Student: What is the target, and where does the binder sit?

Tutor: It is uS17c, a small ribosomal subunit protein from Pteridaceae ferns, or possibly one domain of it. The helical minibinder lies against a site made mostly of strands, with a few loops.

Student: Here is the target: MKPIIGVVLSNKMQKSVVVASYHFWEDTVHKKKLQRRTKLMAHDEKNECNIGDWVRLDPSRPLSRKKRWVVAEIVKKEKVYVRPDEAPSPNITQNSGIPSS

And the starting binder: GMLEEMDELMEKMLKYLDTPDDYAGFLYLYIEQEAKKILEKEDRRAFLREAEREAEKAREWYLRKAGGKGKRRRRARYARRFIRRMIRRLLRAQ

Co-folded model of the target and the binder:
């Protein structure tokens, strides 16, 4: 198996990340364009990956039933700061009507 | 800014994107991630259909024109133009 490139979708578990990878291909026999998005669980020993980071995954011996990949390199760090929307609609202004006290 | 970050990514990534399928998949995934930052979900759908068609063209171009040894520089130039073009369209769709 060869290394793959993907983007981190989730880092909620310690030392584990979920990574998206995407493939285009055309079945030359059926002349259909096919695409497949795959989610892979990978080991992140240093807990350094954040959602949106681009990573190289190397194949590994099974580390668990689902975890057969290791984060070998963070190729591009996503900036944590996304563009500042205003806070989502101010629905969070205390719906209980509690006055300032 | 964004173009410089894209260039850095290209330099690191292209050695692992050595088939038409992986190359096109990367291009689409990159644009999808940028679109998620900028467009609301309902506005994204039509744009991403366009991005998918363009990624399919990139796959075919790779297959016909850029698949040999020594073509990495051509693939890098095409990818930069692809991403620049798609980002411009994304910003207009905003």
């Amino acid at each position: 198996m060869k290394p793959i490139i993907g983007v981190v979708l989730s880092n909620k578990m310690q030392k584990s990340v979920v990574v998206a990878s995407y493939h285009f291909w055309e079945d030359t026999v059926h002349k259909k364009k096919l695409q497949r998005r795959t989610k892979l669980m990978a080991h992140d020993e240093k807990n350094e990956c954040n959602i949106g980071d681009w990573v190289r995954l190397d194949p590994s011996r099974p580390l668990s039933r689902k975890k057969r990949w290791v984060v070998a390199e963070i190729v591009k760090k996503e900036k944590v700061y996304v563009r500042p929307d205003e806070a989502p609609s101010p629905n969070i202004t205390q719906n209980s009507g509690i006055p300032s006290s | 800014g964004m173009l410089e970050e894209m260039d850095e990514l290209m330099e690191k990534m292209l050695k692992y994107l050595d088939t038409p399928d992986d190359y096109a998949g990367f291009l689409y995934l990159y644009i999808e991630q940028e679109a998620k930052k900028i467009l609301e979900k309902e506005d994204r759908r039509a744009f991403l259909r366009e991005a998918e068609r363009e990624a399919e063209k990139a796959r075919e171009w790779y297959l016909r024109k850029a698949g040999g040894k020594g073509k990495r520089r051509r693939r890098a130039r095409y990818a930069r133009r692809f991403i620049r073009r798609m980002i411009r369209r994304l910003l207009r769709a905003q």

How are changes to the binder judged?

Tutor: Each design is compared with the current lead, initially the starting binder. All structures and effects on binding are computed, and none has been tested experimentally.

Student: What do L9D and Y16I do?

Tutor: Predicted affinity is about the same, so the starting binder stays. In helix 1, D9 loses leucine's contact with target W54. I16 gives up tyrosine's hydrogen bond to target R56 but still touches it, along with P3, I5 and now I4. Binder K12 gains a salt bridge to target E73, which may offset the losses.

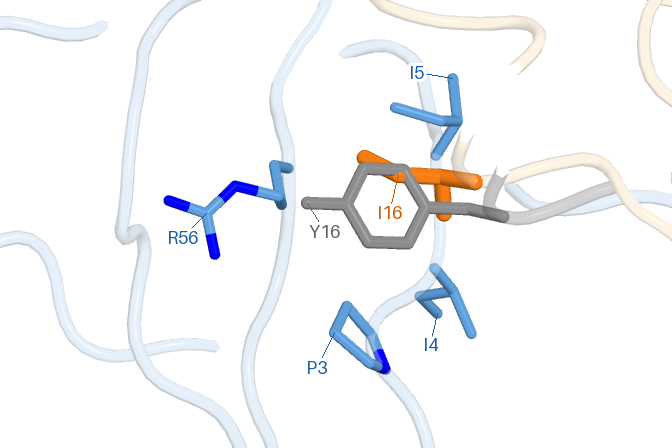
Y16I beside target P3, I4, I5 and R56, with the old side chain gray, the new one orange and target residues blue. Each close-up shows one of several predicted models, with close polar atoms joined by dashes; a bond that most other predictions lack is treated as absent in the text.

Student: And G25A with L29Q, in helix 2?

Tutor: This is a better predicted binder and becomes the current lead. The pose shifts, and A25 rests against target Y22 and F24, which glycine only grazed. Q29 keeps leucine's contacts with target V7 and W54, adds Y22, and hydrogen-bonds to the backbone of A20, as leucine's side chain cannot. Either change could be responsible.

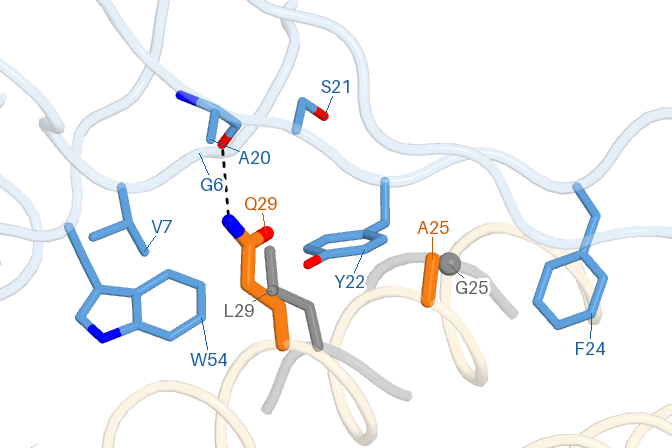
L29Q and G25A with target V7, A20, Y22, F24 and W54.

Student: What about Q33M and K71S?

Tutor: Predicted affinity falls, and neither is kept. M33 touches target V7 just as glutamine does, while position 71, in helix 4, has no lasting target contact either way. Binder D18 loses its salt bridge to target K2, but the contacts at the changed positions don't explain the fall.

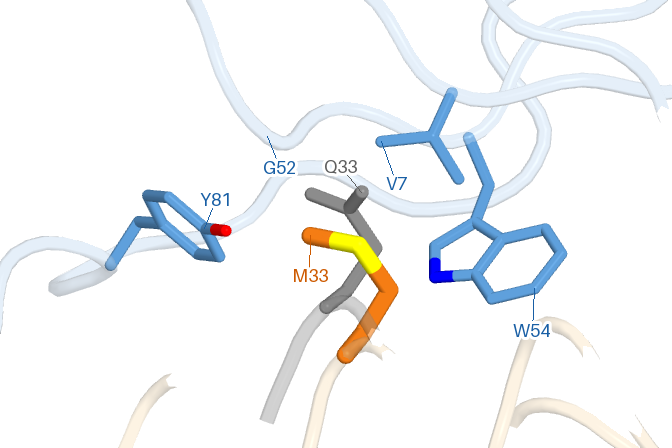
Q33M near target V7, G52 and W54.

Student: How do Y28V and R59E fare?

Tutor: They make a far poorer predicted binder. In helix 2, valine retains target Y22 but loses tyrosine's contact with Q35. In helix 3, E59 turns a like-charge encounter with target K33 into a salt bridge, yet loses F24. Shortening both side chains may cost more than the charge pairing returns.

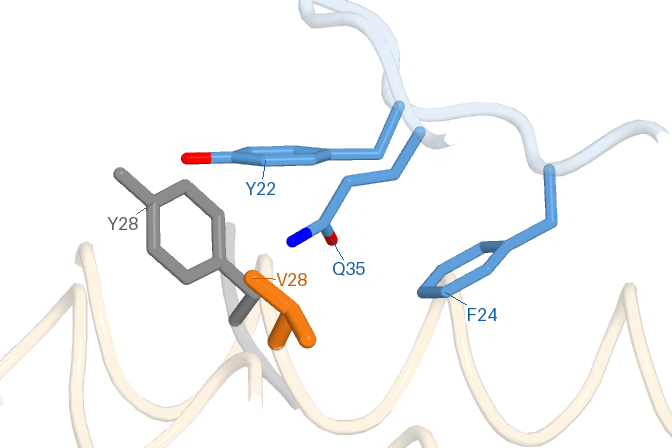
Y28V with target Y22, F24 and Q35.

Student: What happens with D21A and A25G?

Tutor: Predicted affinity rises, making this the current lead. Position 21, in helix 2, trades its salt bridge to target K33 for a backbone-to-backbone hydrogen bond with F24. Restored G25 only brushes the target, while binder Y28 and E52 regain F24 and binder D22 hydrogen-bonds to target H23. Smaller residues may let the helix settle closer. Of the earlier pair, only Q29 carries forward.

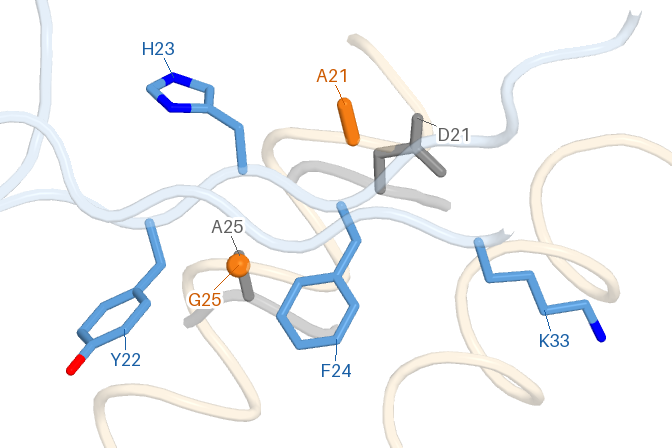
A25G and D21A beside target Y22, H23, F24 and K33.

Student: And Y28N with L48D?

Tutor: Predicted affinity falls steeply, and the complex can't be modeled reliably. Asparagine replaces a ring that lay against target Y22, F24 and Q35. L48 had no stable target contact, but a charge there might disturb helix 3. There are no trustworthy new contacts to distinguish these explanations.

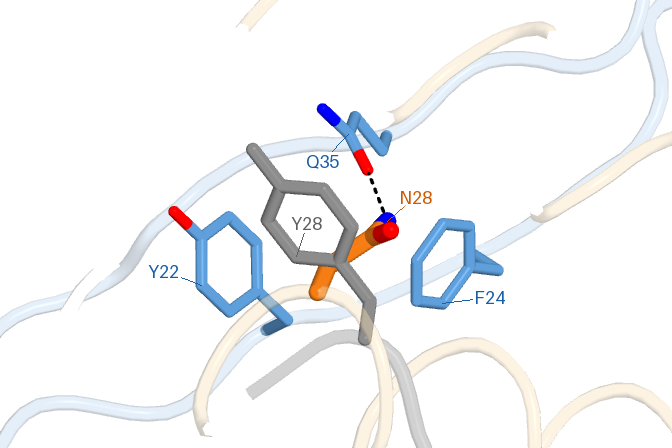
Y28N with target Y22, F24 and Q35.

Student: What about Y28W and E52R?

Tutor: Predicted affinity hardly moves, so the current lead stands. Tryptophan covers the same target residues as tyrosine, suggesting that another large aromatic ring can fit. R52, in helix 3, keeps target F24 and adds Q35, while binder E56 loses its salt bridge to target K33.

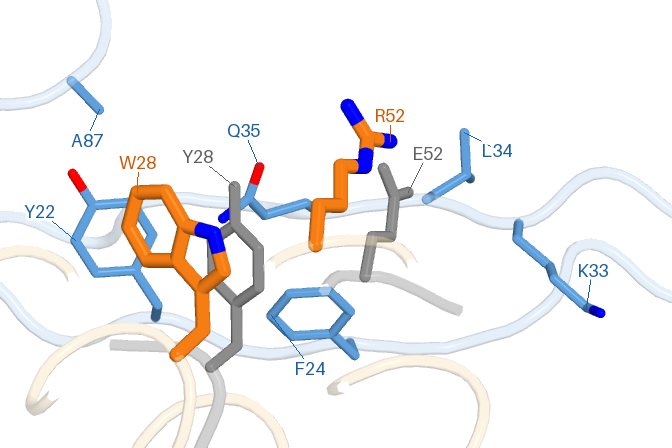
Y28W and E52R near target Y22, F24 and Q35.

Student: What comes of Q29S and R59K?

Tutor: The result is a poorer predicted binder. Serine still meets target Y22 and W54 but loses V7 and the hydrogen bond to A20's backbone. Lysine keeps target F24, without arginine's W25 contact or salt bridge to E26. Reach probably matters at one or both positions, even when polarity or charge is preserved.

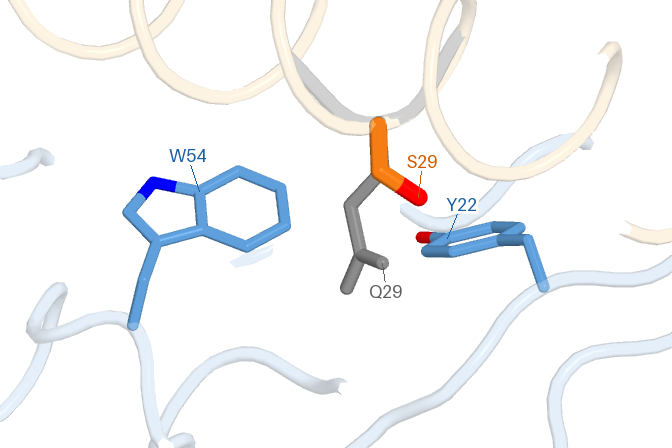
Q29S beside target Y22 and W54, with the old binder laid onto the new pose.

Student: And A24L with Q33T, both in helix 2?

Tutor: There is a large fall in predicted affinity. L24 touches target F24 as alanine did, while the shorter T33 loses V7. The binder moves, and A21's backbone hydrogen bond disappears. Crowding at 24 or lost reach at 33 could be the cause.

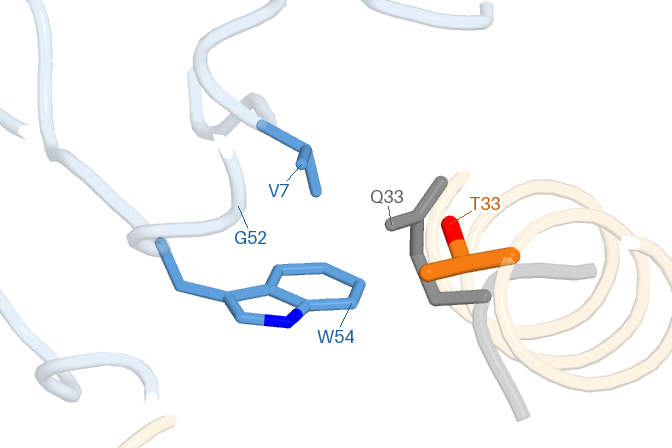
Q33T near target V7, G52 and W54.

Student: How about Y28F and E32Y?

Tutor: This pair gives a much poorer predicted binder. Phenylalanine preserves tyrosine's contacts. Y32, also in helix 2, touches target Y22 but lacks glutamate's hydrogen bond to it, and the hydrogen bonds from binder A21 and D22 go too. That points toward position 32, though the missing hydroxyl at 28 could also matter.

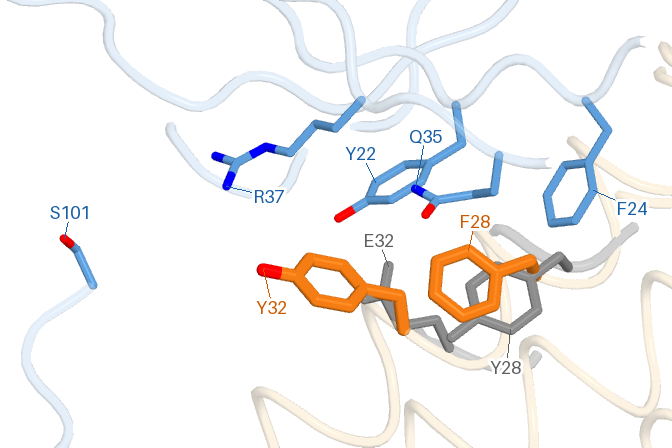
Y28F and E32Y with target Y22, F24, Q35 and R37.

Student: What do Y28Q and K36D do?

Tutor: Predicted affinity falls sharply. Q28 keeps only target Y22. D36, in helix 2, removes a positive charge near target R37 but forms no lasting contact itself. The pose shifts, and although binder E32 pairs with target R37, helix 1 loses contacts with target P3, W54 and V75. Again, losing the ring at 28 is a plausible cause.

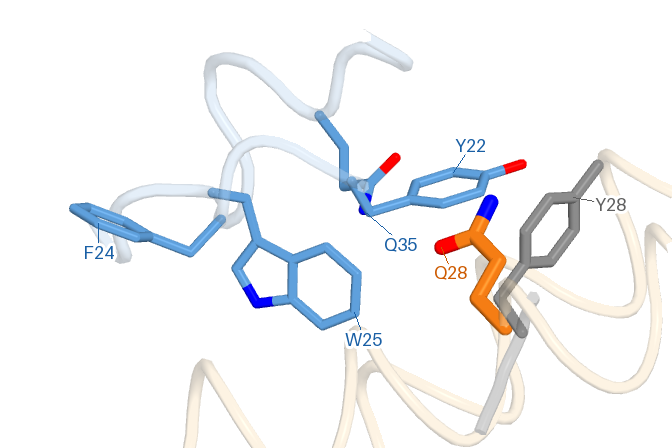
Y28Q with target Y22, F24, W25 and Q35.

Student: And Q33M with E56F?

Tutor: Predicted affinity is essentially level, and the current lead stays. M33 again touches target V7. In helix 3, F56 sacrifices glutamate's salt bridge to target K33 but spreads across F24, K33 and L34. Binder E60 also loses its bridge to target K33, so added surface contact may balance lost charge pairing.

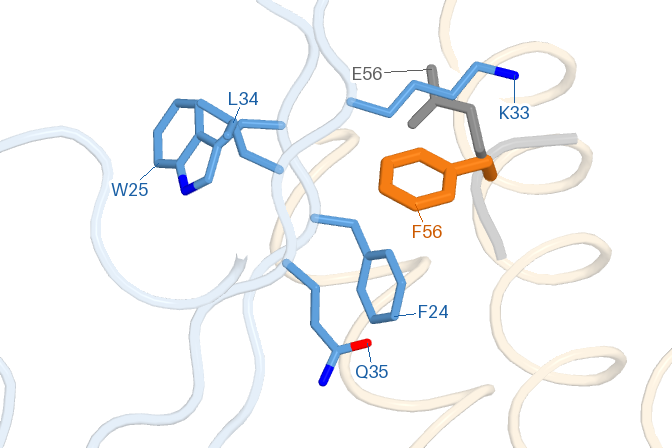
E56F against target F24, K33 and L34.

Student: What about P20L and K36E?

Tutor: The design is a far poorer predicted binder. At the start of helix 2, proline grazed target F24, while leucine has no steady contact. E36 only skims target P84 and forms no bridge to R37. The binder shifts, losing A21's backbone hydrogen bond and Y28's contact with target Q35. Proline may help set the helix in place, but neither design with an acid at 36 shows a benefit from reversing that charge.

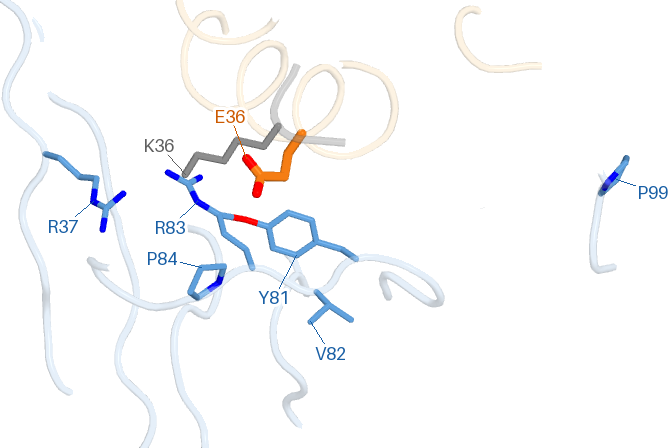
K36E near target R37, V82 and P84.

Student: And E32P with K37M?

Tutor: Predicted affinity falls a long way, with no dependable placement of the binder. Glutamate's hydrogen bond to target Y22 and lysine's salt bridge to target E78 are beyond the new side chains. Proline also lacks the backbone NH that a helix needs, so it probably distorts helix 2.

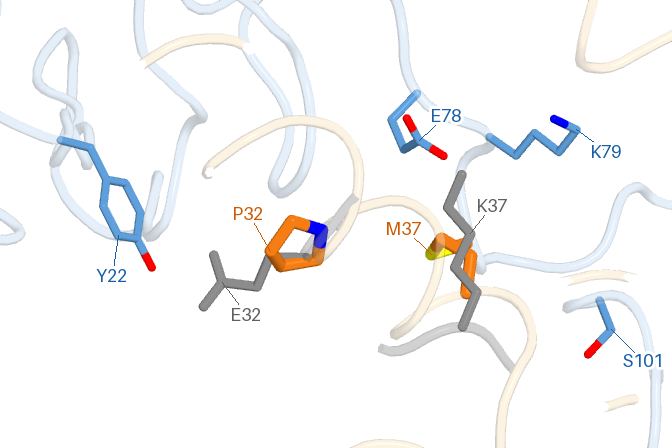
K37M and E32P with target Y22 and E78.

Student: How do D18I and E60N fare?

Tutor: Together they make a poorer predicted binder. D18, in the loop after helix 1, had a salt bridge to target K2, which isoleucine scarcely reaches. E60, in helix 3, had one to target K33, and asparagine makes no stable contact. Both changes remove an acid facing a lysine, which likely contributes.

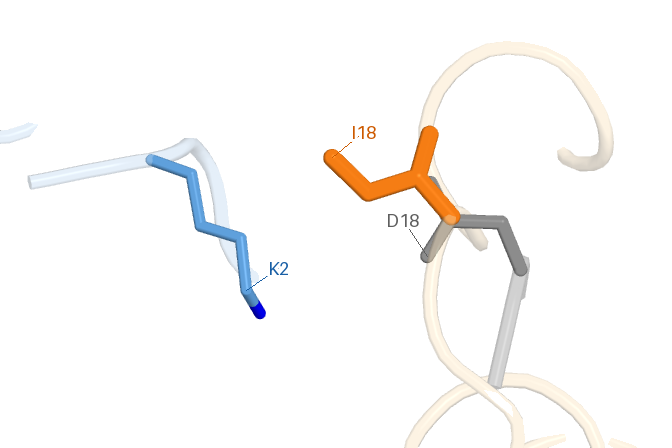
D18I beside target K2.

Student: What about E52Q and E56H?

Tutor: Predicted affinity rises, and both changes enter the current lead. Q52 keeps target F24 and adds Q35. H56 gives up the salt bridge to target K33 but, like phenylalanine earlier, lies against F24, K33 and L34. It also hydrogen-bonds to Q35, while binder E60 keeps its bridge to target K33. A polar ring may suit this mixed surface, though Q52 could share the credit.

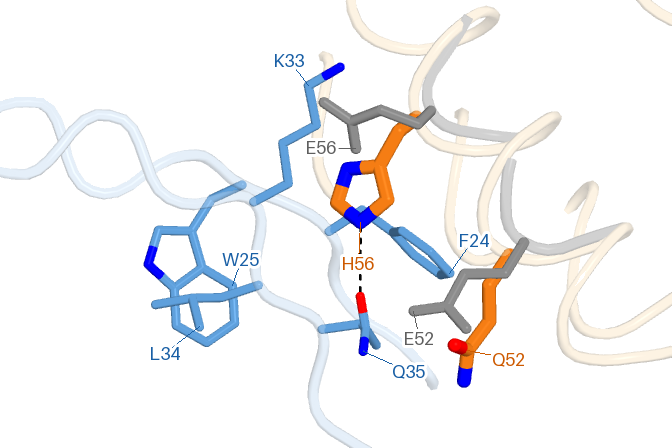
E56H and E52Q with target F24, K33, L34 and Q35.

Student: Which design is best overall?

Tutor: That last one, carrying D21A, L29Q, E52Q and E56H. It is a far better predicted binder than the start, with a confidently modeled interface.

Its sequence is: GMLEEMDELMEKMLKYLDTPADYAGFLYQYIEQEAKKILEKEDRRAFLREAQREAHKAREWYLRKAGGKGKRRRRARYARRFIRRMIRRLLRAQ

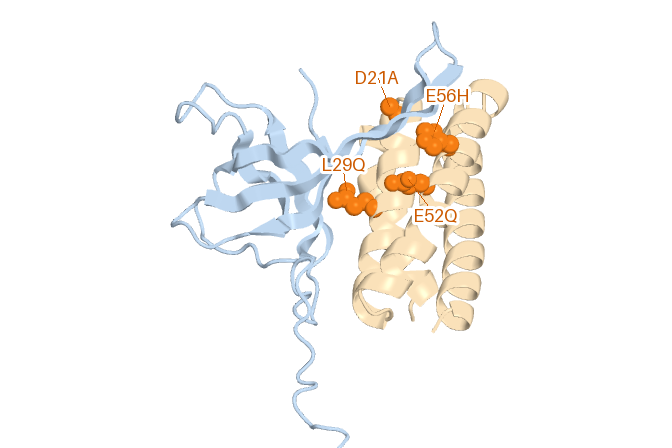
The final complex, with the target pale blue, the binder pale orange and side chains that differ from the start as orange spheres.

Student: So what does this target want from a binder?

Tutor: The predictions favor close contact around target Y22 and F24: a large aromatic at binder position 28, small residues at 21, 24 and 25, and Q52, H56 and R59 from helix 3. They also favor polar groups that reach a partner, with binder Q29 meeting the backbone of target A20, E32 meeting Y22, and H56 meeting Q35.

Binder L9, M13, Y16, F26 and Y30 cover the largely hydrophobic patch around target I5, W54 and V75, although positions 9 and 16 show some tolerance. Around it, the models favor acids at binder 18 and 60 facing target K2 and K33, and lysine at 37 facing target E78.

They disfavor nonaromatic residues at 28, shorter side chains at 29, 33 and 59, acids at 36 and proline within helix 2. Since every design changes two positions, these preferences remain inferences.